Designing a minibinder against a GspG C-terminal domain-containing protein

The target is a type II secretion system protein GspG C-terminal domain-containing protein from unclassified Planctomycetota, possibly a single domain of it.

Target sequence: MCKQRAMAMPVSMTWLVLAGLLAGCAELSENWSPATIAETELRGNKIIAALKRYRSEYRFYPKHLDALAPRYLPAIPAPTAGDRVWHYATLDAGSAFQLWVEGKAADNRGYLFDSATGRWMHLRPLPGNG

Starting binder sequence: MVTQEDIASLLSRLVRQLRRRVNGEPVDASELASIEREYERYSREVGDDDPELQGNMGQIRRILRALRQ

All structures and effects described here are computed predictions that no measurement has verified.

The first variant carries A8G and is predicted to match the reference, the best design so far, in binding the target. Ala8, on the binder's first helix, rests against the target's Arg124, while glycine only grazes the target from Met121 to Arg124. The methyl group apparently contributes little, and the starting design remains the reference.

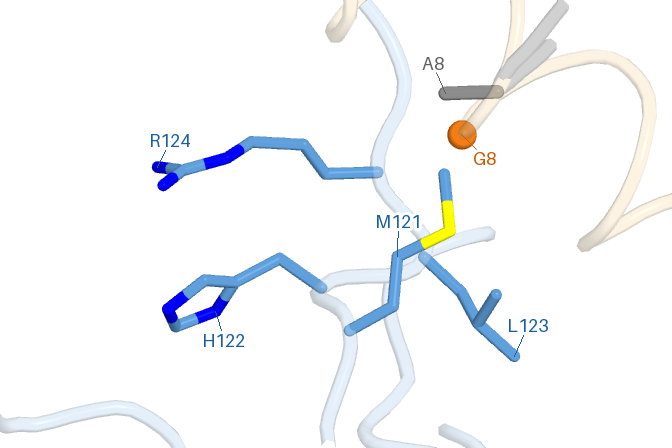
A8G near the target's Met121 to Arg124, with the old side chain gray, the new one orange and target residues blue. The close-ups each come from a single predicted structure, whose polar contacts are dashed; the text counts only contacts that most of the models share.

Here is the call for R16N: predicted binding is sharply down. The binder's Arg16, also on the first helix, forms a salt bridge with the target's Glu102, lies against Asn108 and hydrogen-bonds to the backbone of Asp107 and Arg109. With asparagine, no reliable bound arrangement emerges. A short, neutral side chain probably cannot serve this polar patch.

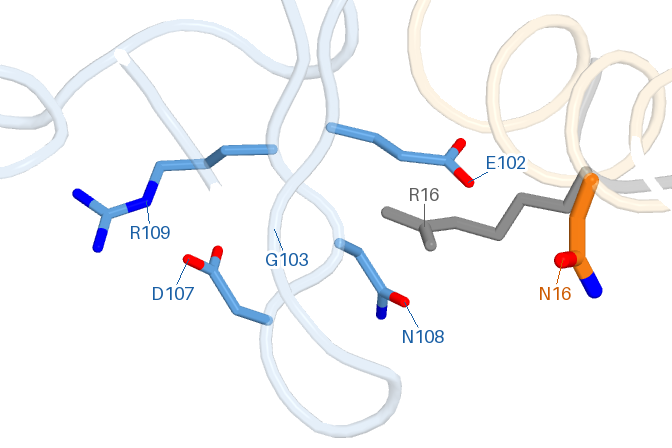
R16N with the target's Glu102 and Asp107 to Arg109.

The predicted binding verdict for R19Q is much worsened. One helical turn further along, the binder's Arg19 lies against the target's His87 and Trp100 and also pairs with Glu102. The glutamine variant cannot be placed on the target with confidence. Glutamine is polar, but it lacks the reach and charge that this site seems to need.

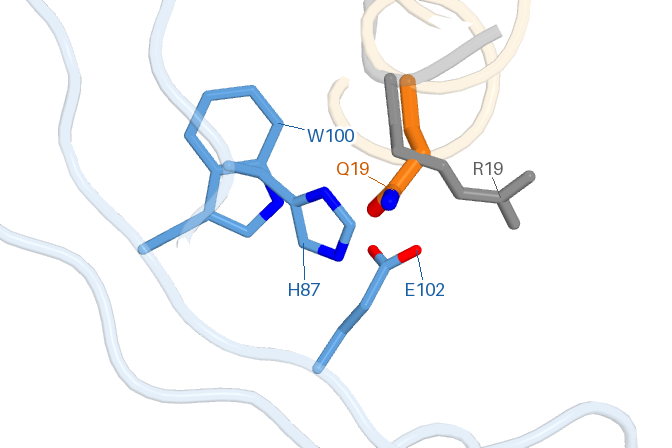
R19Q, laid onto the earlier design's pose, with the target's His87, Trp100 and Glu102.

Carrying R16T, the binder is expected to underperform the reference. Threonine only brushes the target's Glu102, giving up arginine's salt bridge and backbone hydrogen bonds. Elsewhere, the binder's Ser9 settles against the target's Leu126 and its Ile63 against the target's Gln98, without making up the loss. The contacts do not explain why threonine costs less than asparagine.

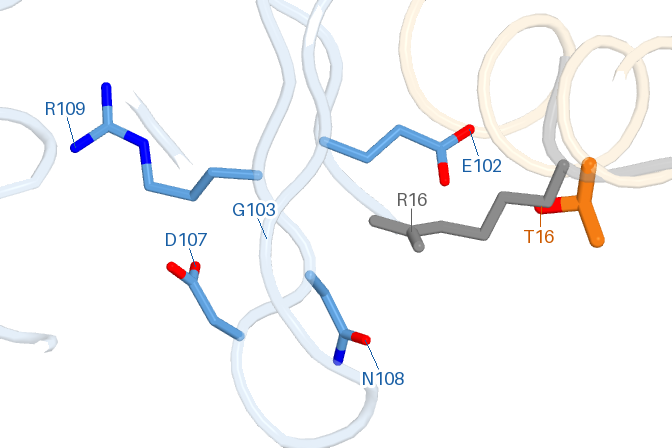
R16T with the target's Glu102 and Asp107 to Arg109.

For I63V, the call is that modelled binding is flat. Ile63, on the binder's third helix, packs against the target's Leu91, whereas the smaller valine only skims Leu91 and Gln98. The binder's Gln59 loses its hold on the target's Gln98, while its Ser9 gains packing and hydrogen bonds along the target's Arg124 to Leu126. These shifts may cancel, and the edit is not kept.

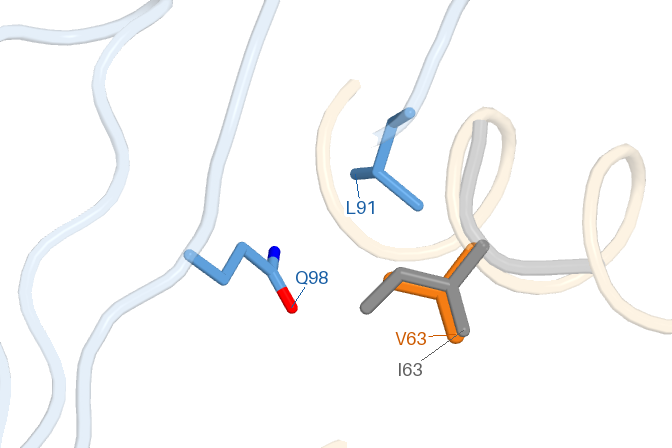
I63V with the target's Leu91 and Gln98.

The verdict on S9A/I63A is that predicted binding improves. On the binder's first helix, Ser9 has only glancing contact with the target's Arg124 to Pro127 loop, but Ala9 packs against Leu126, a natural partner for a methyl group. The binder's Ala63 largely lets go of the target's Leu91, and its Gln59 moves from the target's Gln98 to Thr117. Neither edit is tested alone, so neither can take the credit. Both carry forward in the new reference.

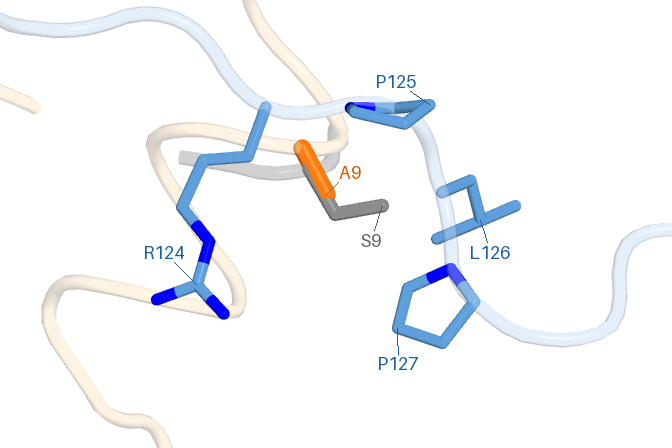
S9A with the target's Arg124, Pro125, Leu126 and Pro127.

The variant with R19F is predicted to fall far short of this reference. The binder's Arg19 still lies against the target's His87 and pairs with Glu102, and replacing it leaves no dependable model of the complex. An aromatic ring might seem suited to the target's nearby His87 and Trp100, but phenylalanine, like glutamine, is uncharged. Together the two results suggest that the salt bridge matters.

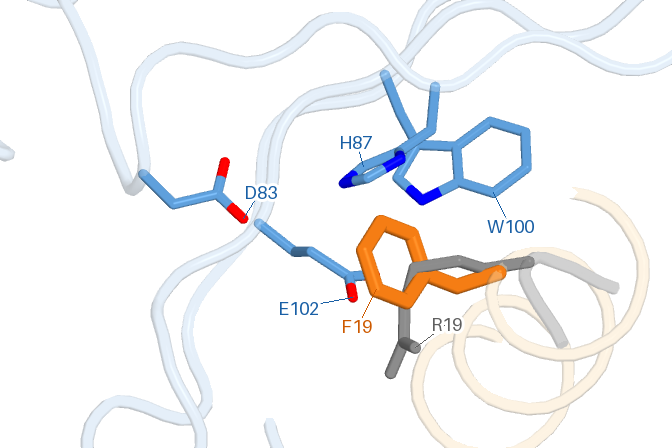
R19F, laid onto the earlier design's pose, with the target's Asp83, His87, Trp100 and Glu102.

The call for R16K is that expected binding is about level. In the current reference, the binder's Arg16 hydrogen-bonds to the target's Asn108, and lysine packs against that same residue. Set beside asparagine and threonine, this suggests that a long, positive side chain matters more than arginine's particular hydrogen bonds. Arginine stays.

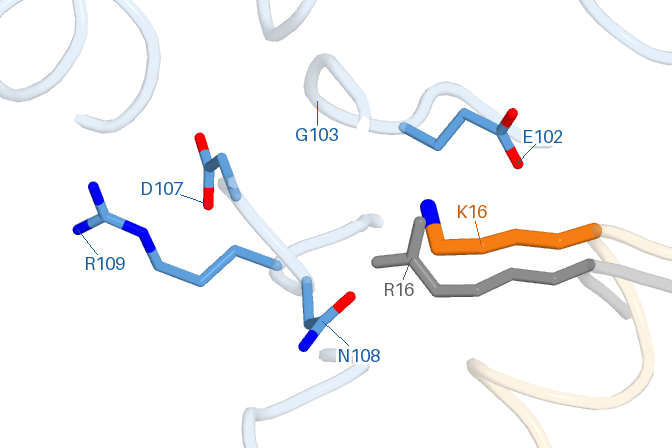
R16K with the target's Glu102 and Asp107 to Arg109.

With S12R in the binder, the computed binding verdict is much worsened. The binder's Ser12, on the first helix, sits loosely by the target's Asn108 and Leu123 to Pro125. Arginine forms a salt bridge with Glu102, hydrogen-bonds to the backbone of Asn108, Arg109 and Arg124, and packs against Asn108, Leu123 and Leu126. These richer contacts do not explain the loss. One possibility is that another positive charge is unwelcome so near the target's Arg109 and Arg124 and the binder's own Arg16.

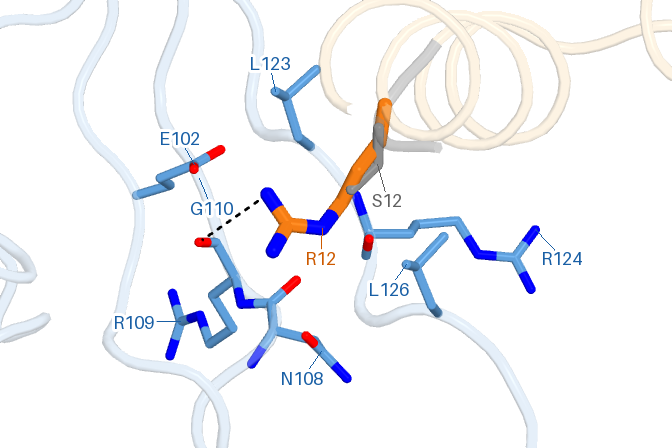
S12R with the target's Glu102, Asn108, Arg109, Leu123, Arg124 and Leu126.

The binder carrying V22L is predicted to underperform the reference by a wide margin. Valine and leucine at this first-helix position both pack against Ala89 on a target strand, and the variant even adds contact between the binder's Ser12 and the target's Leu123. The contacts offer no clear cause, though the longer leucine may fit poorly where the helix lies close to the strand.

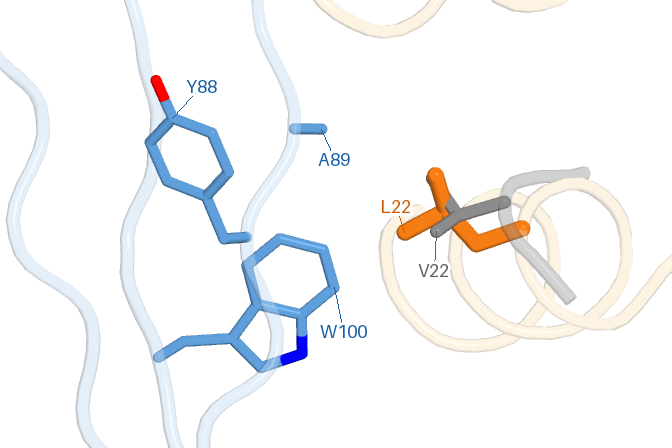
V22L with the target's Tyr88, Ala89 and Trp100.

Here is the call for A8E: modelled binding is steeply down. The binder's Ala8 makes only light contact with the target's Met121 to Arg124, whereas glutamate packs against Met121 and forms a salt bridge with Arg124. The new charge pair may not repay the cost of drawing a carboxylate out of water beside the target's nonpolar Met121 and Leu123.

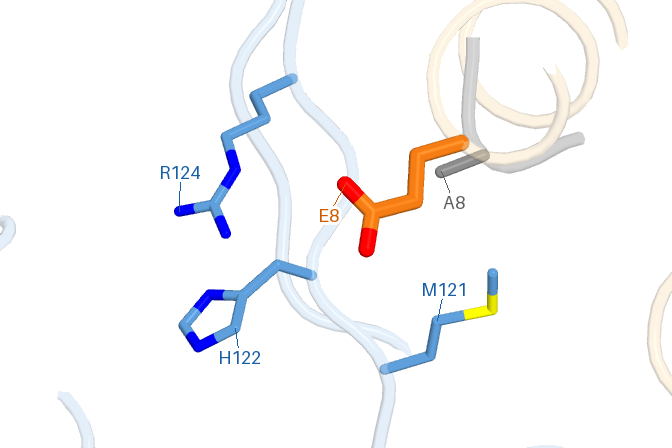
A8E with the target's Met121, His122 and Arg124.

For Q59Y, the predicted verdict is a large drop in binding. Gln59, on the binder's third helix, rests against the target's Asp114 and Thr117 and hydrogen-bonds to the latter. With tyrosine, the binder finds no convincing position on the target. The rigid ring is probably too bulky for a spot that a flexible amide fits.

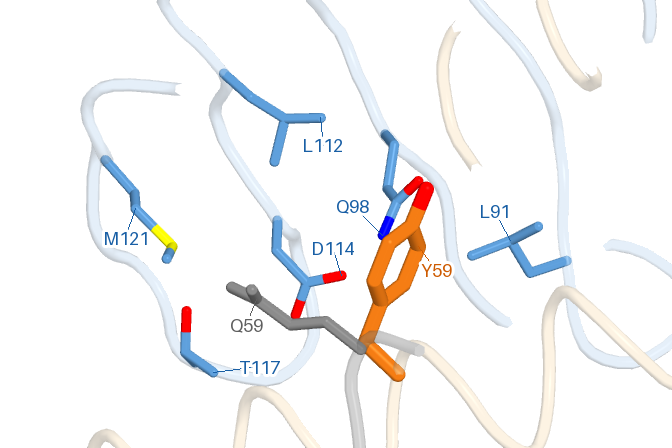
Q59Y, laid onto the earlier design's pose, with the target's Gln98, Asp114, Thr117 and Met121.

A binder carrying A8N/R13F is expected to trail the reference badly. The edits replace the binder's lightly engaged Ala8 and its first-helix Arg13, which lies against the target's Leu126, and the modelled complex becomes too uncertain to read. A polar residue at position 8 may be unsuitable, as glutamate appears to be, but the loss cannot be assigned to either edit.

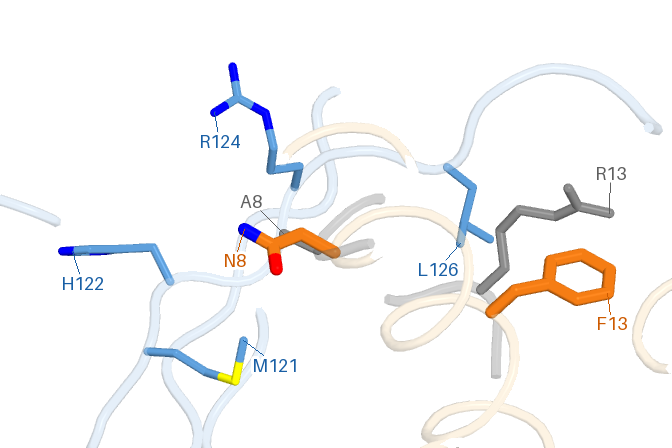
A8N/R13F with the target's Met121, His122, Arg124 and Leu126.

The call on L11F is that predicted binding is far lower. Leu11, on the binder's first helix, packs against the target's Leu123, and the phenylalanine variant yields no trustworthy bound structure. Both side chains are hydrophobic, so the likely problem is shape, with too little room for a broad, flat ring.

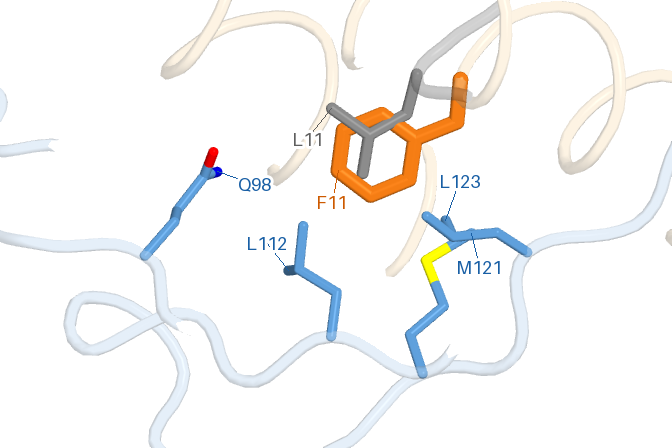
L11F with the target's Gln98, Leu112, Met121 and Leu123.

The computed binding verdict for Q59L is worsened. Leucine keeps the contact that the binder's Gln59 makes with the target's Asp114, but loses both the packing and the hydrogen bond with Thr117. It costs less than tyrosine, plausibly because it is nearer glutamine's size, yet it offers these polar neighbors no hydrogen-bonding partner.

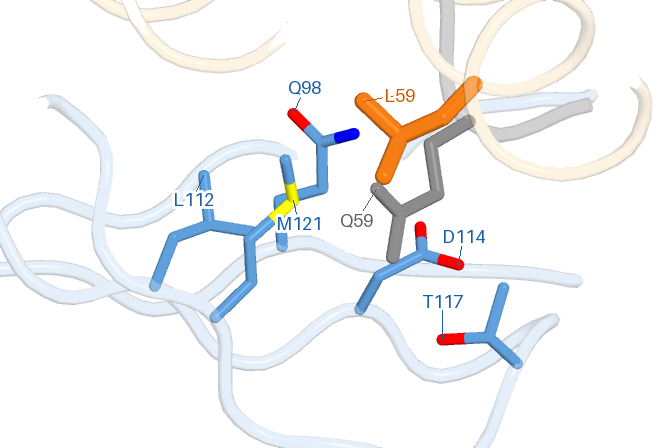
Q59L with the target's Gln98, Leu112, Asp114, Thr117 and Met121.

The variant carrying S12W is predicted to outperform the reference in binding the target. Where the binder's Ser12 hardly reaches the surface, tryptophan spreads across the target's Glu102, Asn108 to Gly110, and Leu123 to Pro125. The binder's Glu52 and Asn56 also pick up a salt bridge and a hydrogen bond, respectively, with the target's Arg119. The ring seems to fill an empty hollow without the charge that arginine brings, and this variant becomes the reference.

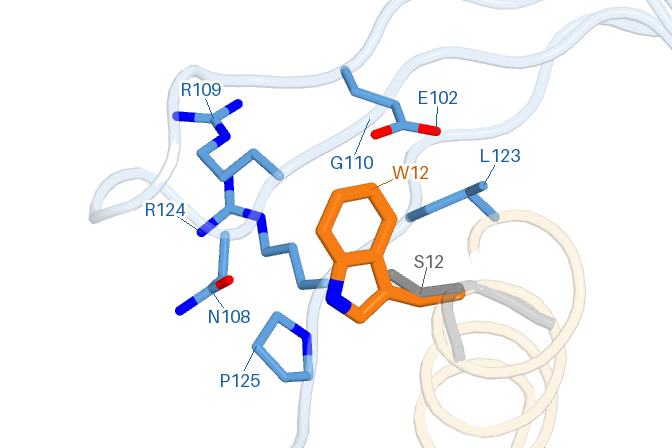
S12W with the target's Glu102, Asn108 to Gly110, and Leu123 to Pro125.

Here is the call for A8L: expected binding is up. With Trp12 in place, the binder's Ala8 packs against the target's Leu123, and leucine extends that contact to Met121. The binder's Trp12 gains a hydrogen bond to the target's Asn108, as does its Gln59 to the target's Asp114, and its Arg19 packs on the target's Trp100. The binder's contacts with the target's Arg119 disappear, as does the contact of its Asn56 with the target's Met121. Given the neutral result for glycine and the loss with glutamate, position 8 appears to reward nonpolar bulk. Leu8 joins the reference.

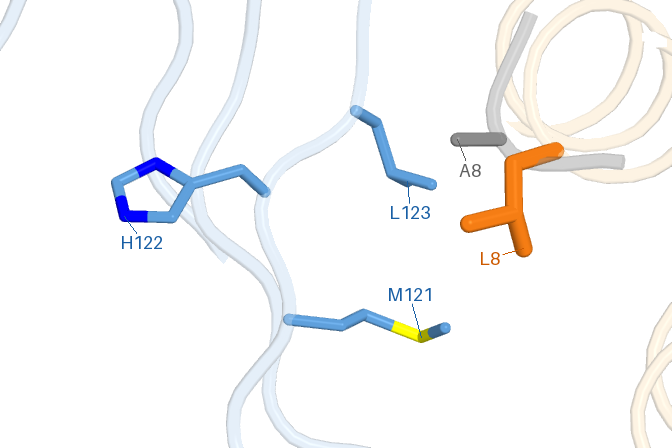
A8L with the target's Met121, His122 and Leu123.

The predicted binding verdict for W12R/N56D is much worsened. The binder's Arg12 again pairs with the target's Glu102 and hydrogen-bonds to the backbone of Asn108 and Arg124, but it gives up tryptophan's packing on Arg109 and Gly110. On the binder's third helix, Asn56 only grazes the target's Met121, and Asp56 makes no lasting contact. The binder's Leu8 slips off the target's Leu123 and its Ala9 off the target's Pro125 and Leu126, while its Glu5, Leu11 and Val15 gain contacts. The loss echoes S12R, although the two edits are not separated here.

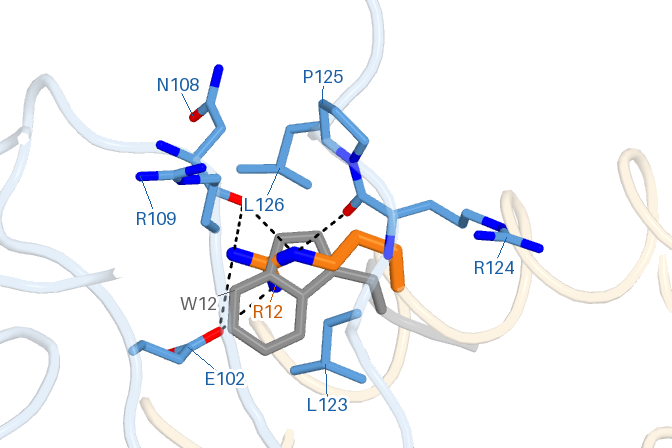
W12R with the target's Glu102, Asn108, Arg109, and Leu123 to Leu126.

The best design overall carries A8L/S9A/S12W/I63A. It is predicted to bind far better than the starting design, with a confidently modelled interface.

Final binder sequence: MVTQEDILALLWRLVRQLRRRVNGEPVDASELASIEREYERYSREVGDDDPELQGNMGQIRRALRALRQ

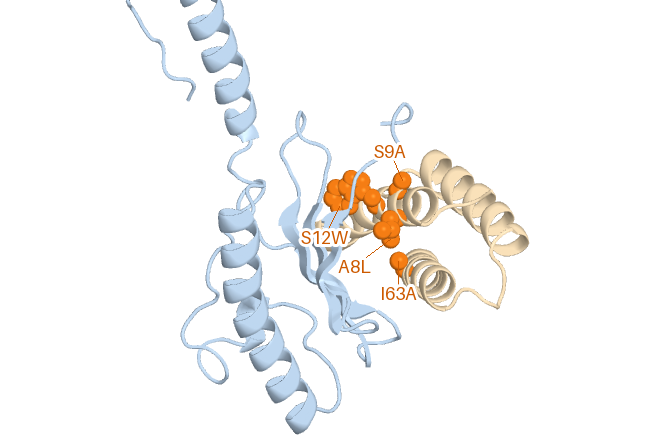
The whole final complex, with the target pale blue, the binder pale orange and side chains that differ from the start as orange spheres.

The predictions favor a binder whose first helix lays nonpolar side chains along the target's strands and the adjoining loop. The binder's Leu8 and Leu11 cover the target's Met121 and Leu123, and its Ala9 meets the target's Pro125 and Leu126. Its Val15, Leu18 and Val22 cover the target's Leu112, Trp100 and Ala89. Binder position 12 does best with a large, neutral tryptophan between the target's Gly110 and Leu123. Near the target's Glu102, the binder needs long, positive side chains: arginine at 19, and arginine or lysine at 16.

On the binder's third helix, the predictions favor glutamine at 59, facing the target's Asp114 and Thr117, while position 63 tolerates a smaller side chain. The binder's Arg62 and Arg65 meet the target's Asp92, though their importance is untested. The binder choices to avoid are short, neutral residues at 16, loss of charge at 19, extra bulk at 11 or 22, and leucine or tyrosine at 59. Glutamate at 8 and arginine at 12 are also disfavored, even though each forms a new salt bridge.